# Shaping a nanobody against a phage tail assembly chaperone

A phenylalanine stands out among the aliphatic and charged side chains of a mostly helical site on the target, a phage tail assembly chaperone from *Stutzerimonas*. All structures here are computed, so every binding outcome is a prediction rather than a measurement.

Target: MTTKKAAIDKPFNLADFFTVPVAQAGKPLPLKKPDGTETEYHLMVLGVDAPAARQALLAVQRLFRDERNDKMTDDEKQAIAERASLQYRTALVAGWNLPIEFNKEAVGDLLTNNPGLSLEIEQFSGDRTRFFASTLAA

Starting nanobody: QVQLVETGGGLVQPGGSLRLSCTASGFSFRLFDNTWYRQAPGKQRELVAVIDADDGEINYTDSVRGRFTISRDNTKNMVYLQMNSLKPEDTAVYYCNVEFSSSWGQGTQVTVSS

A model of the two together, with the target as the first chain:
């Protein structure tokens, strides 16, 4: 006779495997000052499985395709590509706990003036281990 | 100037495998079509593989289909070319590129010798 104790204190729930609702609600990415000092502030960042994140990706890809042409130099095409990349990353930020009202223009300014954070937002959104392990700090 | 860096080439026997890597700065690979090309001595550069930005559709030149695999890791902002069942005719310098660039990096040498 074999005792099965793998069943935990809860019945099976298929929704425990869902990523989309959590990705769409977003997870906090802590903000640090440039010198590495911790702060109480965070951005709320969408996960890549979020419908809003996918819509932003497709919209930005179309924007790049619509704006470039064969007469542009590589530098001009790269400038459009860099702007498209920033626009995508801005769209991943769904909120914050900063002491000012949330607005996308301010997000764009922040990311333009903090390239390291700009990259980290995209990496956090796509790093499933880090994203789903993240918990809201205050 | 687009800055793309290829790594992972080397000397390998026929039937062997190599994995090439491509990194970039300043932009997200996931937003654009990414390609691998190769150039054998005295020949023109030829397309090897494409991964499409829009739907992730993948296309290969016939001579590598079934042996080579292009992939993209958006978390690391990298593009790869896994090369299996390598043949002497695969000997070339391999280059990655992105749809908006007409310039080339140093490439990475792949040599398949019997």
């Amino acid at each position: 006779m074999t005792t099965k104790k793998a069943a935990i204190d809860k019945p099976f729930n298929l929704a425990d495997f869902f990523t989309v609702p959590v990705a769409q609600a977003g997870k906090p990415l802590p903000l640090k000052k440039p010198d590495g000092t911790e702060t109480e502030y965070h951005l709320m960042v969408l996960g890549v499985d979020a419908p809003a994140a996918r819509q932003a990706l497709l919209a930005v890809q179309r924007l790049f395709r619509d704006e470039r042409n064969d007469k542009m130099t590589d530098d001009e095409k790269q400038a459009i590509a860099e702007r498209a990349s920033l626009q995508y990353r801005t769209a991943l930020v769904a909120g914050w706990n900063l002491p000012i009202e949330f607005n996308k223009e301010a997000v764009g300014d922040l990311l333009t003036n903090n390239p390291g954070l700009s990259l980290e937002i995209e990496q956090f959104s796509g790093d499933r281990t880090r994203f789903f392990a993240s918990t809201l700090a205050a | 100037q687009v800055q793309l860096v290829e790594t992972g080439g080397g000397l390998v026997q026929p039937g062997g495998s190599l994995r090439l890597s491509c990194t970039a700065s300043g932009f997200s690979f996931r937003l654009f079509d990414n390609t691998w090309y190769r150039q054998a001595p005295g020949k023109q550069r030829e397309l090897v593989a494409v991964i499409d930005a829009d739907d992730g559709e993948i296309n290969y030149t016939d001579s590598v289909r079934g042996r080579f695999t292009i992939s993209r890791d958006n978390t690391k902002n990298m593009v790869y070319l896994q090369m299996n069942s390598l043949k002497p005719e695969d000997t070339a310098v391999y280059y990655c590129n992105v749809e908006f660039s007409s310039s080339w990096g140093q490439g990475t040498q792949v040599t398949v010798s019997s």

Numbering runs sequentially along each chain, not by an antibody scheme. Residues belong to the nanobody unless marked as the target's. The current lead is the best design so far, initially the starting nanobody.

## Mutant 1

Q: How does Phe27→Ile + Leu31→Ile + Ser101→Gly compare with the starting nanobody in predicted affinity?

A: It outperforms it and becomes the lead. In CDR1, Ile27 gains a backbone hydrogen bond to target Arg89. Ile31 trades packing against target Leu57 for Ala84 and Tyr88, adding a backbone hydrogen bond to target Gln61. In CDR3, position 101 still only grazes target Asp74. CDR1 may fit better, but no mutation is isolated.

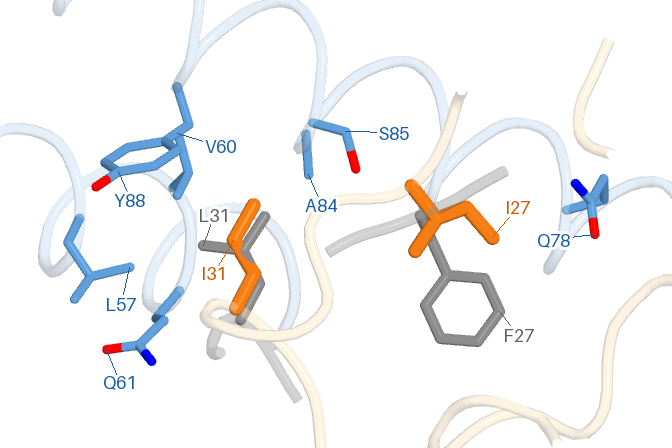
Leu31→Ile + Phe27→Ile near target Val60, Ser85 and Tyr88, with old side chains gray, new ones orange and target residues blue. Here and below, any dashes link polar atoms that lie close in one sampled model; only those that persist from model to model count as bonds in the text.

## Mutant 2

Q: Is the modelled effect of Ile27→Gln + Ile31→Glu on affinity enhancing, neutral or detrimental?

A: Strongly detrimental, so the lead stays. No reliable binding arrangement emerges. A likely cause is placing charged glutamate against the target's hydrophobic Val60, Ala84 and Tyr88, though Gln27 may contribute.

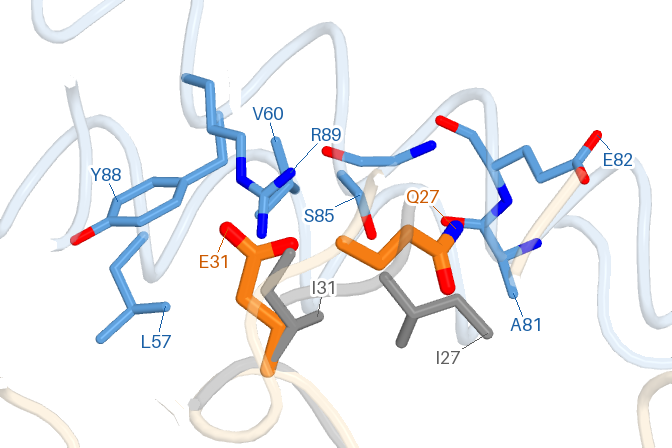
Ile27→Gln + Ile31→Glu laid onto the earlier pose, near target Val60, Tyr88 and Arg89.

## Mutant 3

Q: Would ordering Asp54→Gly + Ser102→Asp be expected to give a better binder?

A: No, a worse one, and neither mutation is kept. In CDR2, Gly54 loses the salt bridge to target Arg65. In CDR3, Asp102 brings negative charge beside target Asp74, which serine only brushes. Either could hurt.

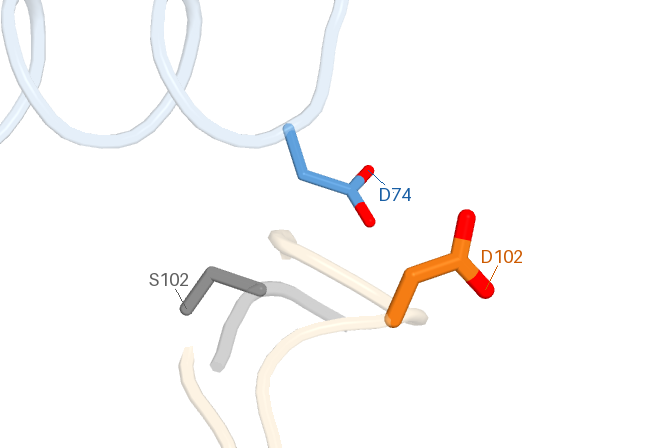
Ser102→Asp near target Asp74, with the old binder laid onto the new pose.

## Mutant 4

Q: Is predicted binding gained or reduced with Ser28→Gln?

A: Greatly reduced, and the lead stands. Ser28 nestles against target Ser85 and hydrogen-bonds to target Glu122, whereas the mutant cannot be placed with confidence. Glutamine is probably too long for this space.

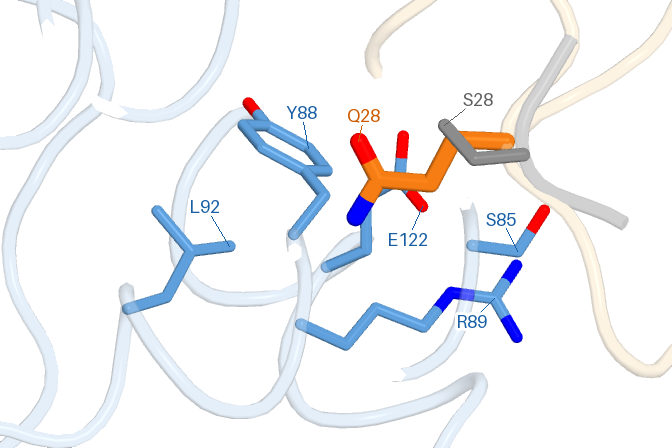
Ser28→Gln laid onto the earlier pose, near target Ser85, Arg89 and Glu122.

## Mutant 5

Q: How does Asp52→Glu + Ser102→Thr compare with the current lead in computed affinity?

A: It does better, and both mutations carry forward. Where serine skims the surface, Thr102 packs against target Lys77 and Gln78 and hydrogen-bonds to the latter. Position 52 in CDR2 makes no lasting contact either way. Threonine's extra methyl may help, but it is not tested alone.

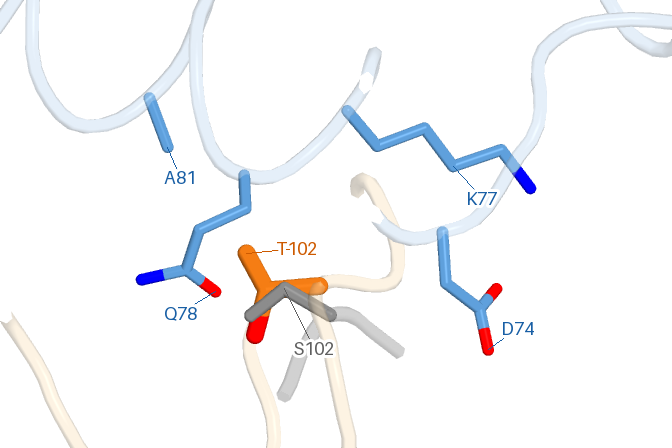
Ser102→Thr near target Asp74, Lys77 and Gln78.

## Mutant 6

Q: Classify the predicted effect of Ser28→Ala on affinity: enhancing, neutral or detrimental?

A: Detrimental, so the lead keeps serine. Alanine retains the contacts with target Ser85 but lacks the hydroxyl that bonds to target Glu122, a loss that apparently goes uncompensated here.

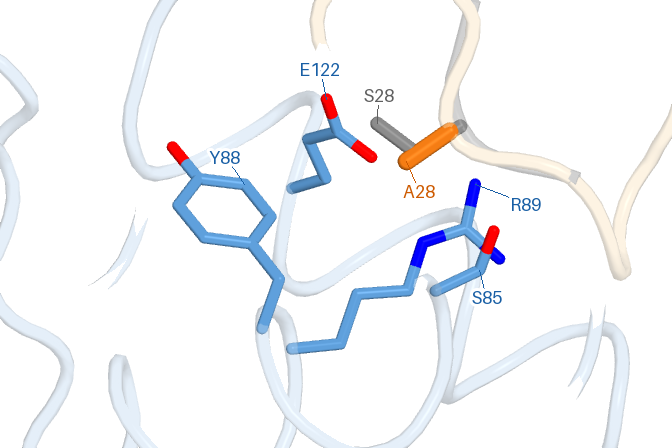
Ser28→Ala near target Ser85 and Glu122.

## Mutant 7

Q: Would Ser28→Ala + Asp54→Ile + Phe100→Ile give a better predicted binder?

A: No, a worse one, leaving the lead unchanged. Ile54 gains packing against target Leu57, Leu58 and Gln61, and position 100 in CDR3 shifts from target Arg68 to Phe64. However, target Glu122 loses its hydrogen bond with Ser28 and its salt bridge with Arg30 of the nanobody, perhaps outweighing the new packing.

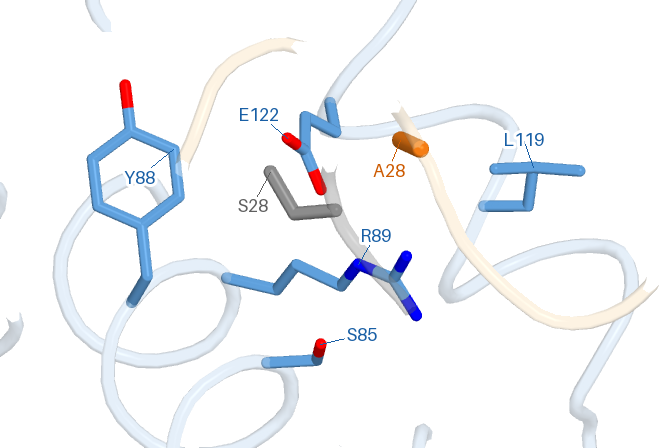
Ser28→Ala near target Ser85, Leu119 and Glu122.

## Mutant 8

Q: Is modelled binding gained or reduced with Ser28→Ala + Asn34→Met?

A: Gained, making this the lead. Ala28 gives up the hydroxyl bond but packs against target Arg89 as well as Ser85, while the nanobody's Phe29 and Arg30 form backbone hydrogen bonds to target Glu122. Since Ala28 alone does worse, Met34 makes the difference. It has no steady target contact, so it may act by reshaping CDR1.

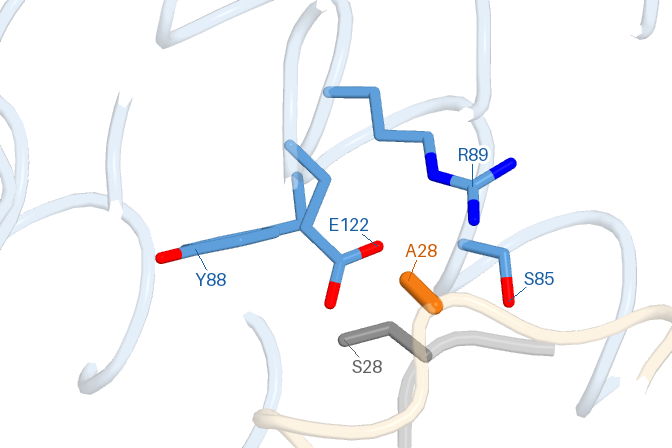
Ser28→Ala near target Ser85, Arg89 and Glu122.

## Mutant 9

Q: How does Asp54→Ile + Phe100→Ile compare with the current lead in predicted affinity?

A: It matches the lead closely and is not adopted. Ile54 extends packing from target Leu57 to Leu58 and Gln61. The smaller Ile100 keeps target Lys77 and Ile80 but loses target Phe64 and Met72. Gain and loss may cancel.

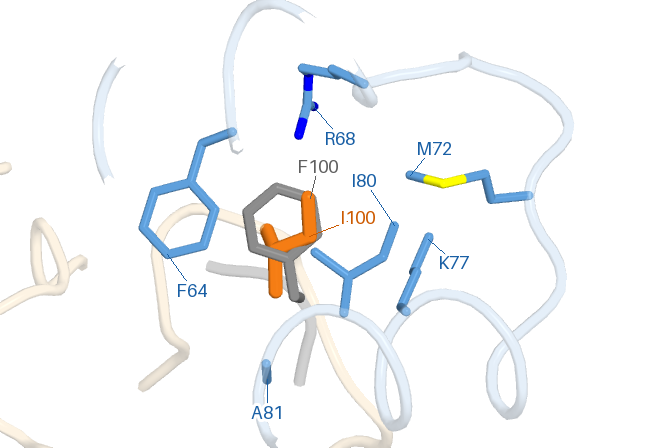
Phe100→Ile near target Phe64, Met72, Lys77 and Ile80.

## Mutant 10

Q: Is the computed effect of Phe32→His + Phe100→Val on affinity enhancing, neutral or detrimental?

A: Detrimental, so both are dropped. His32 in CDR1 preserves contact with target Phe64 and Ala81, but Val100 surrenders phenylalanine's broad packing and scarcely reaches target Lys77. Valine may be too small, and histidine's polarity may also cost something.

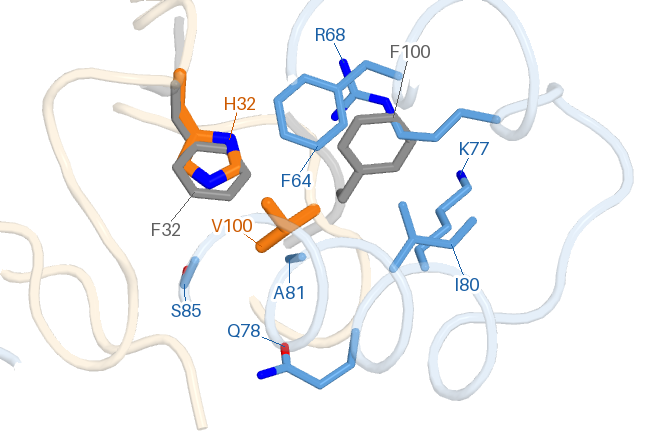
Phe32→His + Phe100→Val near target Phe64, Lys77 and Ala81.

## Mutant 11

Q: Would ordering Asp54→Ile alone be expected to give a better binder?

A: Yes, and it becomes the lead. Ile54 packs against target Gln61 as well as Leu57, and the nanobody's Asp55 gains a salt bridge to target Arg54. A hydrophobic side chain seems to suit this leucine-bearing helix. By comparison, Ile100 appears to offset the benefit in mutant 9.

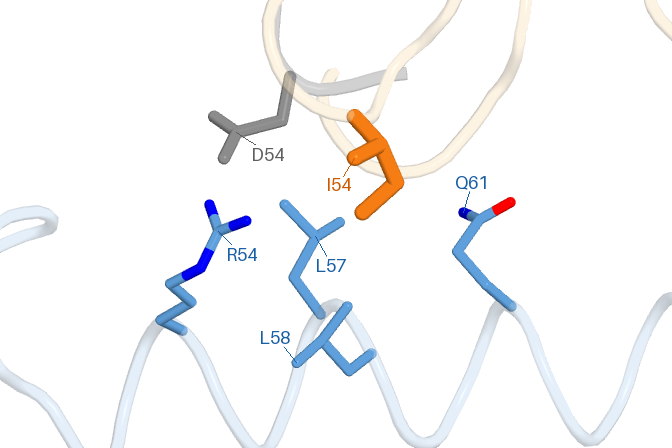
Asp54→Ile near target Arg54, Leu57 and Gln61, with the old binder laid onto the new pose.

## Mutant 12

Q: Is predicted binding gained or reduced with Ala28→His + Ile31→Val + Phe100→Ile?

A: Sharply reduced, and the lead holds. No dependable complex is modelled. Histidine may crowd target Ser85 and Arg89, while valine may underfill the hydrophobic patch that Ile31 occupies. The effects of the three mutations cannot be separated.

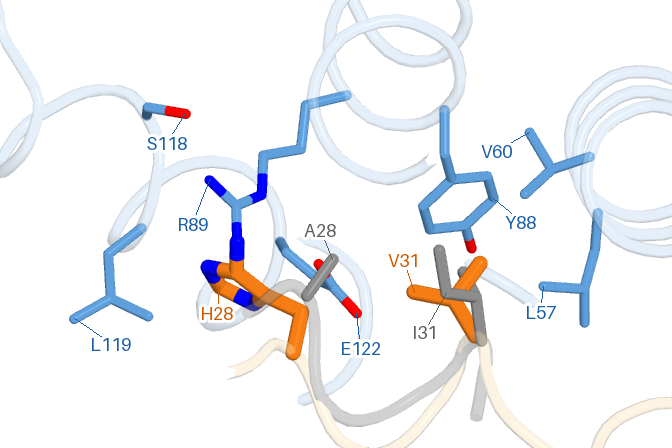
Ala28→His + Ile31→Val near target Val60, Tyr88 and Arg89.

## Mutant 13

Q: How does Ala28→Ser + Thr102→Ser compare with the current lead in modelled affinity?

A: It is about level, so the lead remains. Ser28 regains its hydrogen bond to target Glu122 but loses packing against target Arg89. Ser102 keeps target Asp74 but loses target Lys77. These exchanges may balance out.

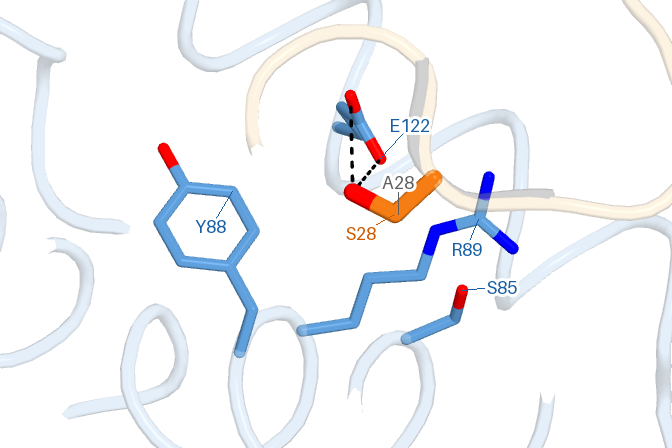
Ala28→Ser near target Ser85, Arg89 and Glu122.

## Mutant 14

Q: Classify the predicted effect of Glu99→Arg + Phe100→Ile on affinity: enhancing, neutral or detrimental?

A: Enhancing, and both are kept. In CDR3, Arg99 forfeits the salt bridge to target Arg68 and finds no steady partner. Ile100 keeps target Phe64, loses other packing and gains a backbone hydrogen bond to target Lys77. The nanobody's Val2 and Ile54 add packing against target Gln78 and Leu58, respectively. These contacts do not clearly explain the improvement.

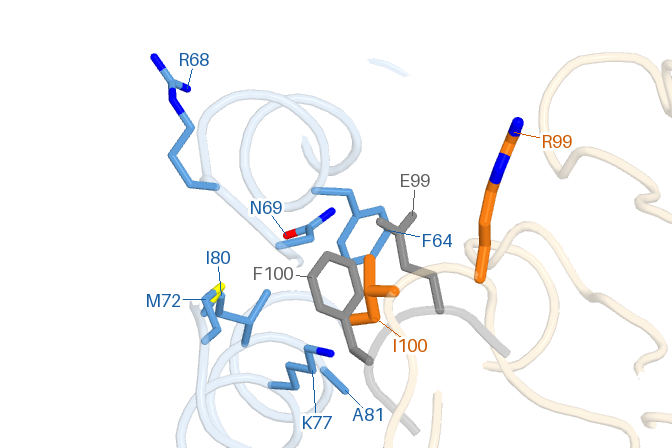
Glu99→Arg + Phe100→Ile near target Phe64, Arg68 and Lys77.

## Mutant 15

Q: Would Phe29→Lys give a better predicted binder?

A: No, a far worse one, which has no trustworthy pose and is discarded. Phe29 bonds to target Glu122 only through its backbone, so contacts do not explain the drop. The ring may support the shape of CDR1 in a way lysine cannot.

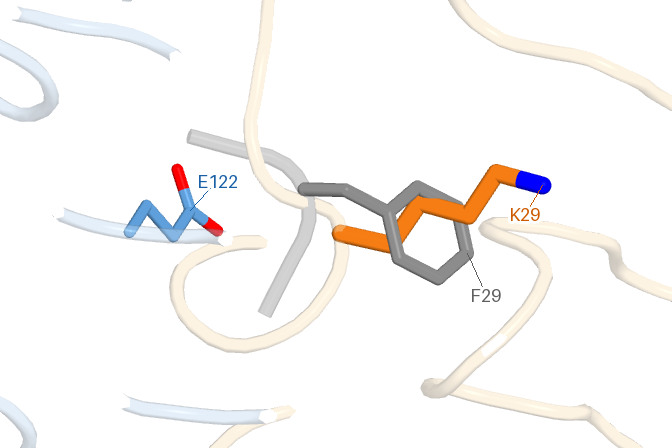
Phe29→Lys laid onto the earlier pose, near target Glu122.

## What the target wants

The best design is mutant 14, predicted to bind far better than the start, with a confidently modelled interface. It carries Phe27→Ile + Ser28→Ala + Leu31→Ile + Asn34→Met + Asp52→Glu + Asp54→Ile + Glu99→Arg + Phe100→Ile + Ser101→Gly + Ser102→Thr.

Final nanobody: QVQLVETGGGLVQPGGSLRLSCTASGIAFRIFDMTWYRQAPGKQRELVAVIEAIDGEINYTDSVRGRFTISRDNTKNMVYLQMNSLKPEDTAVYYCNVRIGTSWGQGTQVTVSS

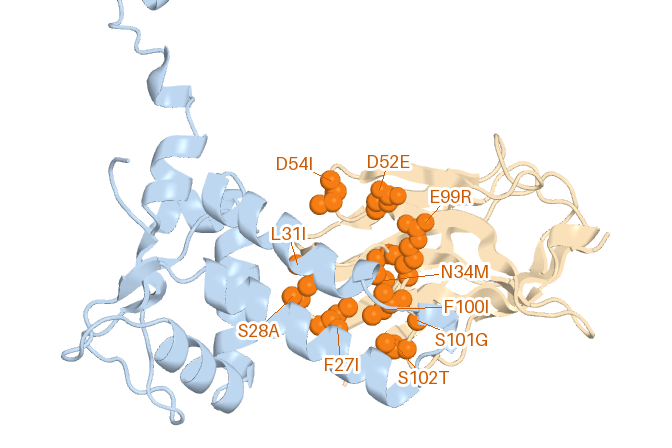
The final complex, with the target pale blue, the binder pale orange and side chains that differ from the start as orange spheres.

The predictions favor an interface built around CDR1. Hydrophobic Ile31 sits among target Leu57, Val60, Phe64, Ala84 and Tyr88, with the nanobody's aromatic Phe32 alongside. Position 28 suits a small residue: serine, or alanine when Met34 is present. The loop's backbone bonds to target Ser85, Arg89 and Glu122, and the nanobody's Phe29 is worth preserving.

In CDR2, they favor Ile54 against the target's leucines, with Asp55 reaching target Arg54. In CDR3, they favor phenylalanine at 100, or isoleucine paired with Arg99, and a small uncharged residue at 102.

They argue against bulk at 28 and lysine at 29. Less certainly, because these mutations come in combinations, they also disfavor negative charge at 31 or 102, glycine at 54, and His32 with Val100.